A nanobody against an actinomycete pyridine nucleotide-disulfide oxidoreductase

The surface covered by the nanobody was built around a short strand with exposed backbone groups. Neighbouring helices supplied hydrophobic patches of leucine, valine and alanine, along with a polar stretch bearing glutamine, glutamate and arginine. The target was a pyridine nucleotide-disulfide oxidoreductase from Actinomycetes, possibly a single domain of it.

Target sequence: MTVKGSDLRDLLASSLPDPTLVLVEGRVEVVQVDDLDTDAYRGALLLVSRQELLGRGVREDSTDHELEQQAAAVSTAVNELGG

Starting nanobody: QVQLVESGGGLVQPGGSLRLSCAASGFTFGYHTMNWVRQPPGKGLEWVSGITTIALLITYADSVEGRFTIIRDNDKKMVYLQMTSLKTEDTAVYYCAKDKEPGGNNFGNLDGFDSEGQGTQVTVSS

Predicted structure:
């Protein structure tokens, strides 16, 4: 599976409270904290929150190229977990 | 419900090494940043290290950086703290701690943690 820069753009642009990027049933989605307690997200892997992404130095006005680089880092981290 | 069980503490001489383990249950482990905190004798809690859900961000207190390594295993729901070059100042009870909110990254803010284990004693003494 591969996280895309557009997924991070969606995360940054989300109007959800405390939006978080997750991997669930082979799909990458942006969800809010309360969704994580539902059966729909049982077994989901929490990839990165918007708070964490901003803390890594990503900005809301980051270029598509910068977001693709961050998406590659996320994808590598997931693969190294043995996923 | 939430259980964090620390182990691996002991008596070690200065310069020695020790690995602490934390077994987690009762919550969705992969949703939470995990931390080590410690309480030196007669002092308050001191944050040691934190590791986010897929380890994109790993942080250490200045006093331990370069000597300690935090590791998580999401499949086994374990957190480890590999300690090397131990000093007498590292003597403390070490606790594994969970961030309150899924996806949180409090970076040394103890108020952001809502669960700790019973702790494991590390004594560094000649």
């Amino acid at each position: 599976m591969t996280v895309k820069g557009s997924d991070l753009r969606d995360l940054l642009a989300s109007s959800l409270p405390d939006p978080t990027l997750v991997l669930v049933e082979g799909r990458v989605e942006v969800v809010q904290v309360d969704d994580l307690d539902t059966d729909a997200y049982r077994g989901a892997l929490l990839l990165v929150s918007r708070q964490e992404l901003l803390g890594r130095g990503v900005r809301e006005d980051s270029t598509d190229h910068e977001l693709e680089q961050q998406a590659a880092a996320v994808s590598t981290a997931v693969n190294e977990l043995g996923g | 419900q939430v259980q964090l069980v620390e182990s691996g503490g002991g008596l070690v001489q200065p310069g020695g090494s020790l690995r602490l383990s934390c077994a987690a249950s009762g919550f969705t482990f992969g949703y939470h940043t995990m931390n080590w905190v410690r309480q030196p004798p007669g002092k308050g809690l001191e944050w040691v290290s934190g590791i986010t859900t897929i380890a994109l961000l790993i942080t250490y207190a200045d006093s331990v950086e370069g000597r300690f390594t935090i590791i998580r295993d999401n499949d086994k729901k374990m957190v480890y703290l590999q300690m090397t070059s131990l000093k007498t100042e590292d003597t403390a009870v070490y606790y594994c701690a969970k961030d309150k909110e899924p996806g949180g990254n409090n970076f040394g803010n103890l108020d952001g943690f809502d669960s700790e284990g019973q702790g494991t004693q590390v004594t560094v003494s000649s």

Residues are numbered sequentially along each chain, not by an antibody scheme. All structures and effects on binding were predicted by computer, and none was measured in a laboratory.

At the start, binder residues Ile54 and Leu56 lay against a hydrophobic patch that included target Leu47, Val74, Ala77 and Leu81, while binder Tyr31 and Pro102 met target Leu36. Hydrogen bonds joined binder Thr53 and Gly103 to the strand, and binder Thr52 and Asn105 to the polar stretch. Each trial was made from, and compared with, the best design so far, called the parent.

In trial 1, T52L was predicted to weaken binding greatly. Binder Thr52 had rested against target Glu52 and hydrogen-bonded to it, whereas the leucine variant could not be placed reliably on the target. Replacing a small hydroxyl-bearing residue with a larger hydrocarbon probably deprived the carboxylate of a partner and crowded it.

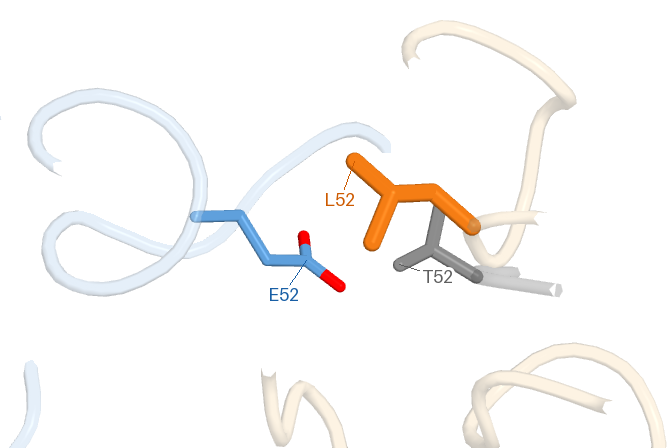
T52L is shown beside target Glu52, with the old side chain in gray, the new one in orange and the target in blue. Here and below, any dashes link polar atoms that lie close in one sampled model; the text counts only contacts that most of the models share.

Trial 2, G103T, left predicted binding about the same. The glycine backbone had hydrogen-bonded to target Ser49; threonine instead packed against target Thr20, Leu46 and Ser49. Binder Tyr31 gained a hydrogen bond to the backbone of target Ala44, while binder Thr53 and Asn105 lost theirs, so gains and losses may have cancelled.

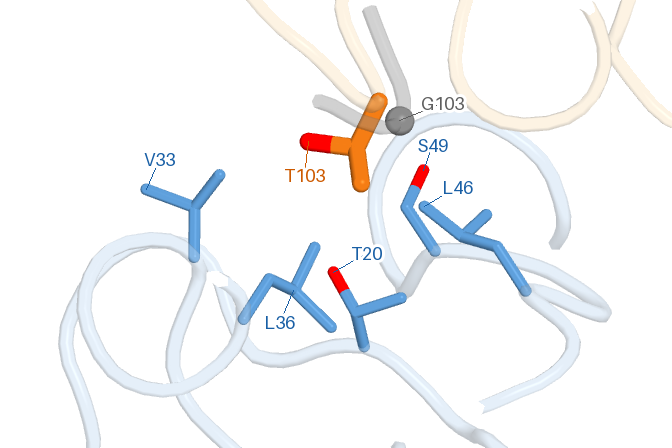
G103T is shown with target Thr20, Leu46 and Ser49 among its neighbours.

D114E, in trial 3, made no appreciable difference to predicted binding. Neither aspartate nor the longer glutamate kept a steady contact with the target.

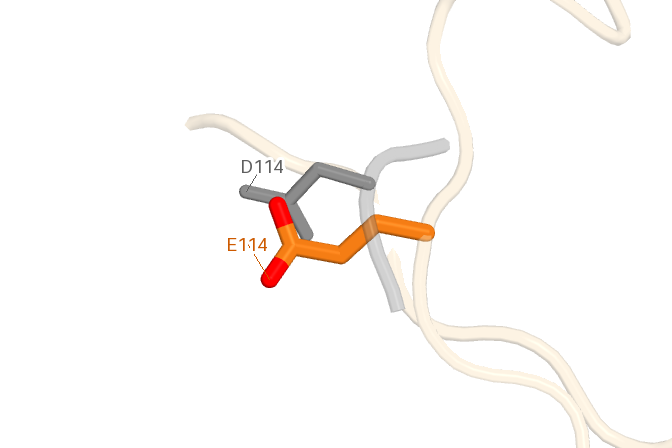
D114E is shown with no target residue near enough to draw.

Trial 4 introduced L56G, which was predicted to weaken binding severely. The leucine had touched target Val48, Arg56, Val74 and Ala77, and its backbone had hydrogen-bonded to that arginine. With glycine, no dependable complex emerged, presumably because the hydrophobic packing was gone and the loop was more flexible.

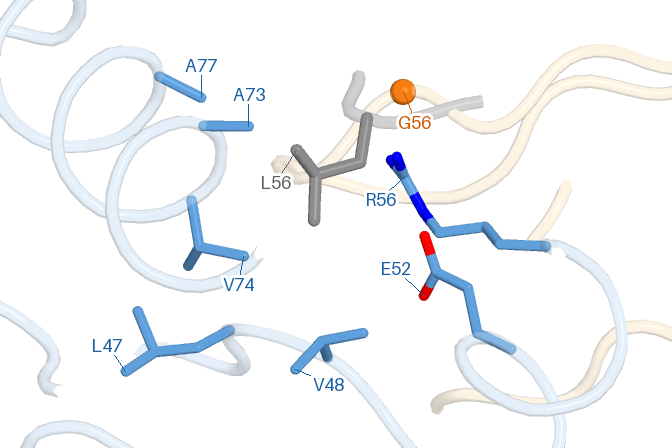
L56G is shown among target residues including Val48, Arg56, Val74 and Ala77.

In trial 5, T52I was predicted to weaken binding sharply. Isoleucine branches at the beta carbon as threonine does, but lacks the hydroxyl that had bonded to target Glu52, and the nanobody's placement became uncertain. A similar shape was apparently not enough.

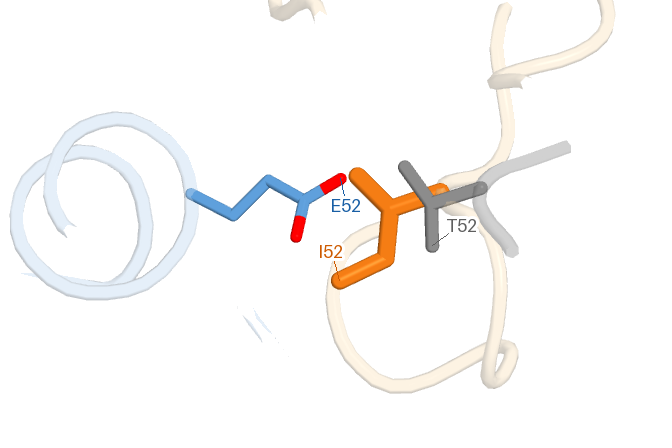
T52I is shown next to target Glu52.

Predicted binding was essentially unchanged by Y31F in trial 6. Tyrosine had lain against target Leu36 and Leu46, and phenylalanine lay against target Leu36 and Ala44. The ring seemed sufficient here without its hydroxyl.

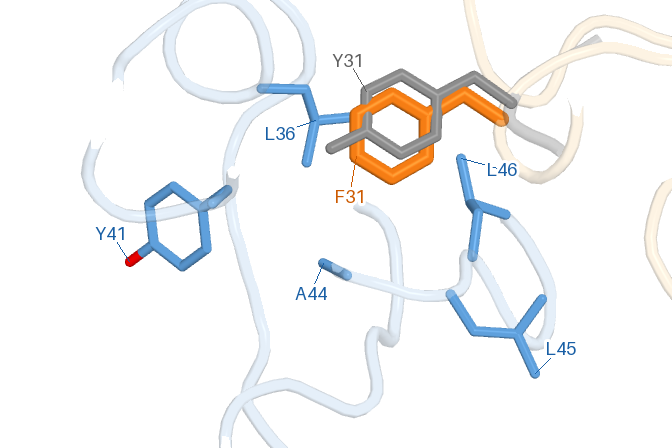
Y31F is shown with target Leu36, Tyr41, Ala44, Leu45 and Leu46.

The mutation in trial 7, I54K, was predicted to weaken binding greatly. Isoleucine had nestled against target Leu47, Ala77 and Leu81, but the lysine variant found no convincing orientation. The likely cost was stripping water from a charged amine among side chains that could not compensate for it.

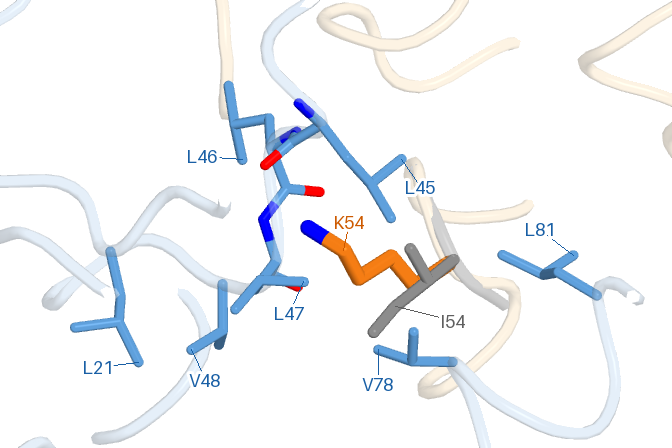
I54K is overlaid on the parent's pose, near target Leu47, Val78 and Leu81.

In trial 8, T53Q had little effect on predicted binding. Glutamine still touched target Leu46 but lacked threonine's hydrogen bond to its backbone. Binder Gly103 also lost its bond to target Ser49, while binder Tyr31 gained one to the backbone of target Ala44. The bonds along this stretch appeared partly interchangeable.

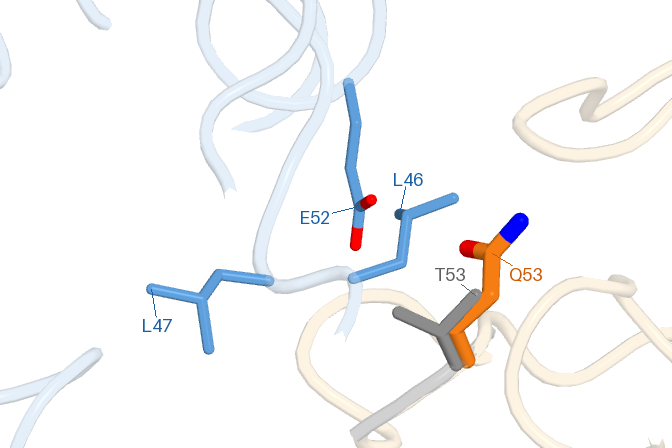
T53Q is shown with target Leu46, Leu47 and Glu52.

Trial 9, I54L, was predicted to strengthen binding greatly, and the variant became the parent. Leucine kept the contacts with target Leu47, Ala77 and Leu81 and also reached Val78. Binder Tyr31 gained the bond to target Ala44 as binder Thr53 lost its bond to target Leu46, an exchange that had brought no net benefit in trial 2. The likelier explanation was shape: moving the branch one carbon outward may have fitted the same hydrophobic volume better to the patch.

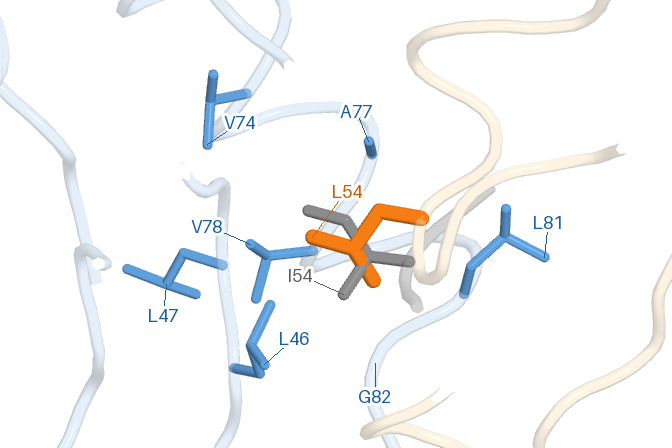
I54L is shown among target residues including Leu47, Ala77, Val78 and Leu81.

L57F was predicted to weaken binding in trial 10. Leucine and phenylalanine both lay against target Gly55 and Arg56, so the contacts did not explain the loss.

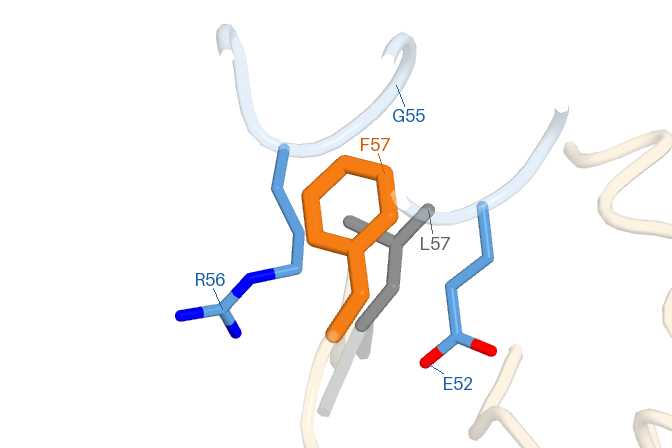
L57F is shown with target Glu52, Gly55 and Arg56.

In trial 11, N105V was predicted to strengthen binding, and it joined I54L in the parent. Asparagine had touched target Gln51 and hydrogen-bonded to it. Valine bonded to that glutamine through its backbone and packed against both it and target Glu52, although binder Leu56 lost touch with target Val48. Glutamine and glutamate have nonpolar stems beneath their polar tips, which may have suited a compact hydrophobic neighbour.

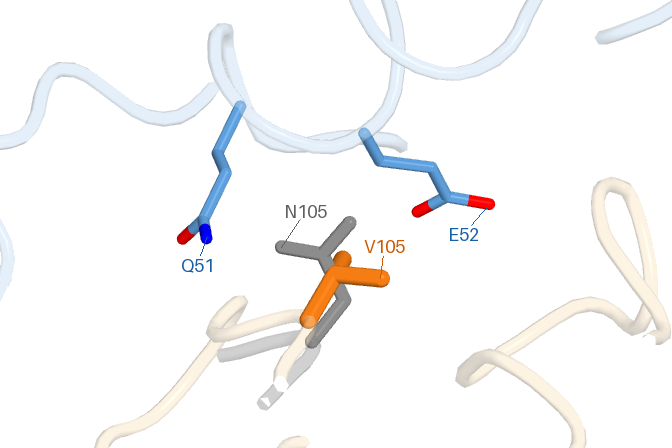
N105V is shown beside target Gln51 and Glu52.

With L57Y, in trial 12, predicted binding stayed about level. Tyrosine retained leucine's contacts with target Gly55 and Arg56, reached target Glu52 and hydrogen-bonded to the Gly55 backbone. These additions may have been offset elsewhere, since binder Leu54 parted from target Val78 and binder Leu56 lost its backbone bond to target Arg56.

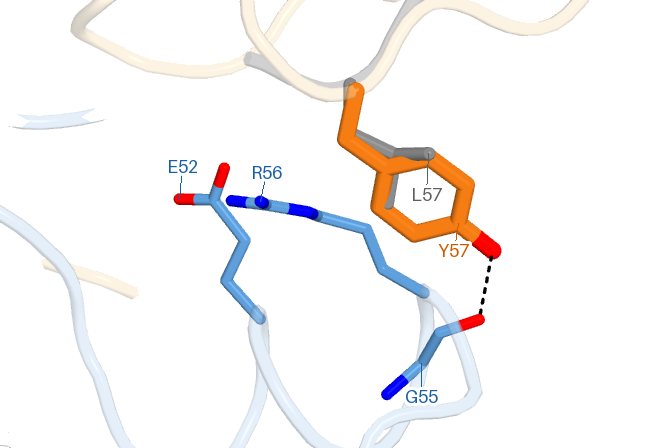
L57Y is shown near target Glu52, Gly55 and Arg56.

Trial 13 introduced L57W, which was predicted to strengthen binding and was carried forward with I54L + N105V. Like leucine, tryptophan lay against target Gly55 and Arg56. Meanwhile, binder Leu54 lost target Val78, and binder Leu56 lost both its packing and its hydrogen bond with target Arg56. The broad indole may have covered the glycine and arginine more effectively, but the contacts alone did not explain the gain, and the smaller aromatic rings had offered none.

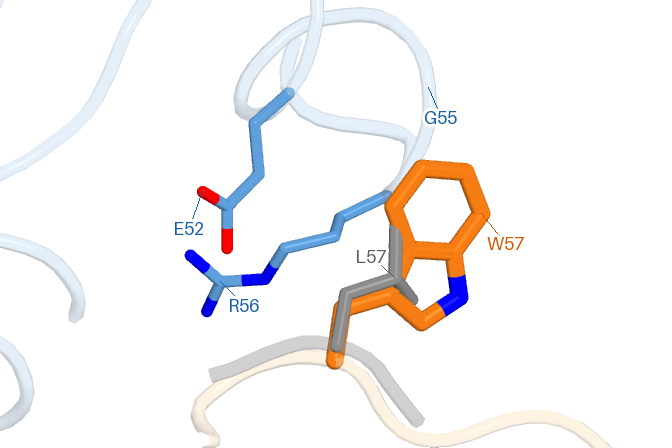
L57W is shown alongside target Glu52, Gly55 and Arg56.

G30S, in trial 14, scarcely altered predicted binding. Glycine and serine each only grazed target Leu46, which probably left the added hydroxyl little to do.

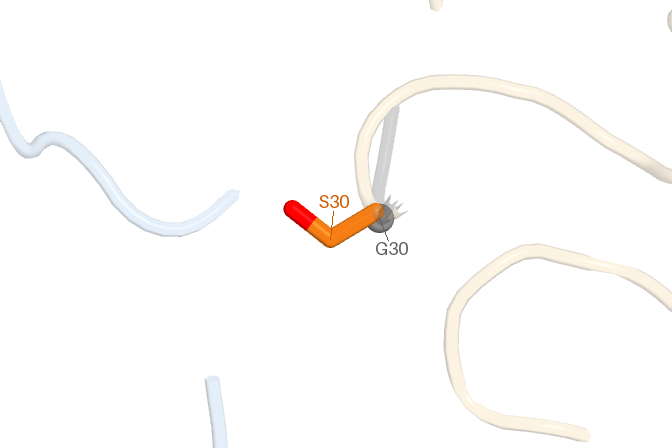
G30S is shown without target residues, none being close enough to draw.

In trial 15, Y31R left predicted binding much as it was. Tyrosine had touched target Leu36, Ala44 and Leu46 and bonded to the Ala44 backbone. Arginine still packed against both leucines and bonded to the backbones of target Leu36, Tyr41, Arg42 and Ala44, while binder Pro102 gained contact with target Leu36. The extra bonds may only have repaid the cost of desolvating and immobilizing a long, charged side chain.

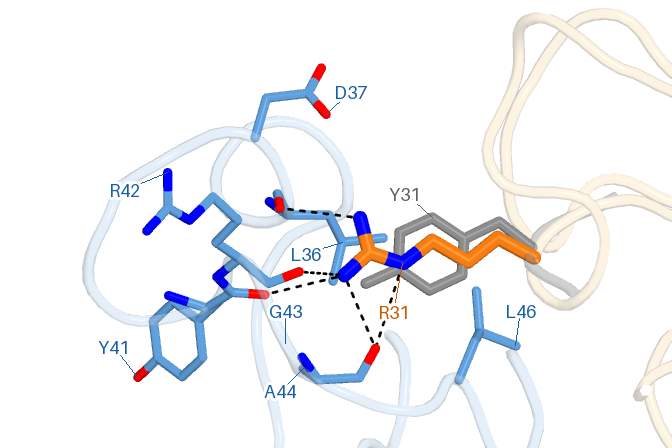
Y31R is shown among target residues including Leu36, Tyr41, Arg42, Ala44 and Leu46.

Trial 16, Y31V, was predicted to weaken binding severely. Valine touched target Ala44 and Leu46 but lost the hydrogen bond and no longer reached target Leu36. New bonds from binder Gly30 and Thr53 to the backbone of target Leu46, and contact between binder Leu54 and target Leu45, did not compensate. Because tyrosine, phenylalanine and arginine had all touched target Leu36, reach seemed to be the important property.

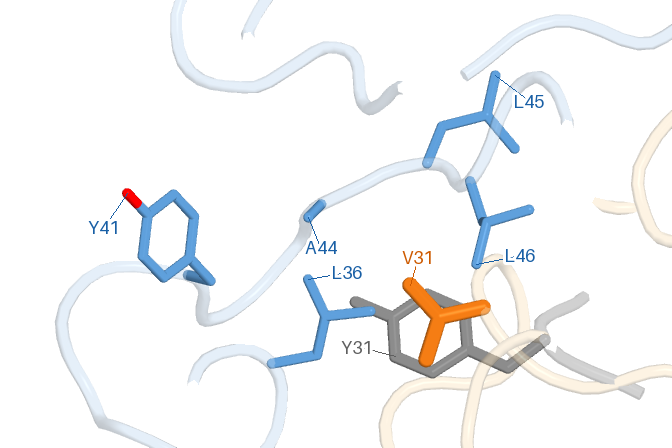
Y31V is shown with target Leu36, Tyr41, Ala44, Leu45 and Leu46.

T52K was predicted to weaken binding greatly in trial 17. Threonine had still been hydrogen-bonded to target Glu52, and the lysine variant gave no trustworthy arrangement of the two proteins. Although lysine can pair with glutamate, it was probably too long for this site.

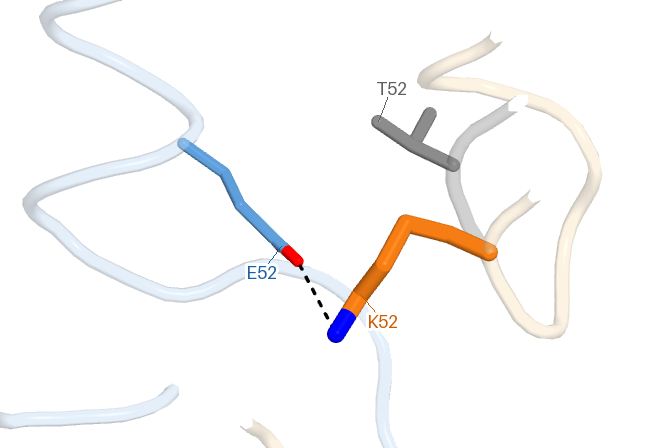
T52K is shown beside target Glu52.

Trial 18 repeated D114E on the current parent, again with no appreciable change in predicted binding. As before, neither acidic side chain made lasting contact with the target.

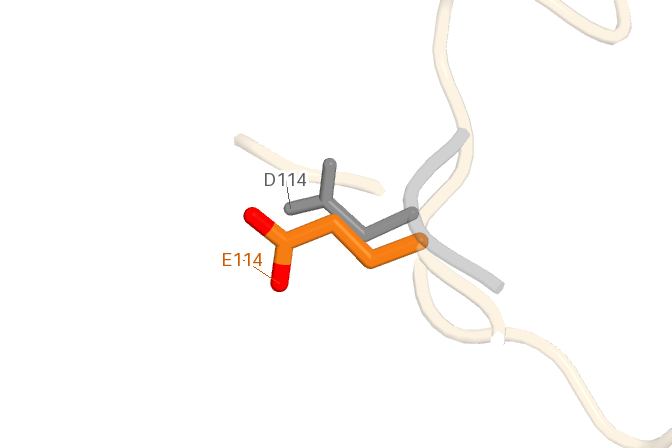
D114E is shown with no target residue within drawing range.

The best design overall was that of trial 13, I54L + L57W + N105V. Its interface was modelled with confidence, and it was predicted to bind far more strongly than the starting nanobody.

Final nanobody: QVQLVESGGGLVQPGGSLRLSCAASGFTFGYHTMNWVRQPPGKGLEWVSGITTLALWITYADSVEGRFTIIRDNDKKMVYLQMTSLKTEDTAVYYCAKDKEPGGVNFGNLDGFDSEGQGTQVTVSS

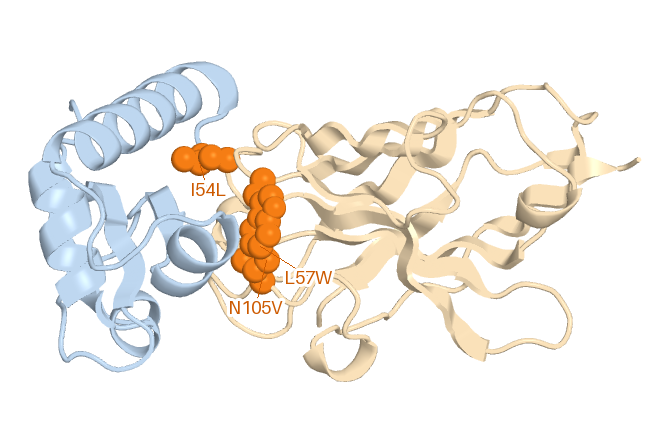
The final complex is shown with the target in pale blue, the binder in pale orange and the side chains of I54L + L57W + N105V as orange spheres.

For this target, the predictions favored leucines at binder positions 54 and 56, the first against target Leu47, Ala77 and Leu81 and the second against target Ala73, Val74 and Ala77. Along the polar stretch they favored a small hydrogen-bonding threonine at binder position 52 facing target Glu52, tryptophan at 57 over target Gly55 and Arg56, and valine at 105 beside target Gln51 and Glu52. Binder position 31 appeared to need a side chain long enough to reach target Leu36, whether aromatic or arginine. Binder positions 30, 53, 103 and 114 tolerated the mutations tried, and Pro102, against target Val33, was never varied.

The predictions disfavored lysine in the hydrophobic site of binder position 54, removal of the side chain at 56, a short residue at 31, phenylalanine at 57, and every larger replacement tried for Thr52. Additional hydrogen bonds did not by themselves strengthen predicted binding; the gains came from changing the shape or hydrophobic character of side chains already at the interface.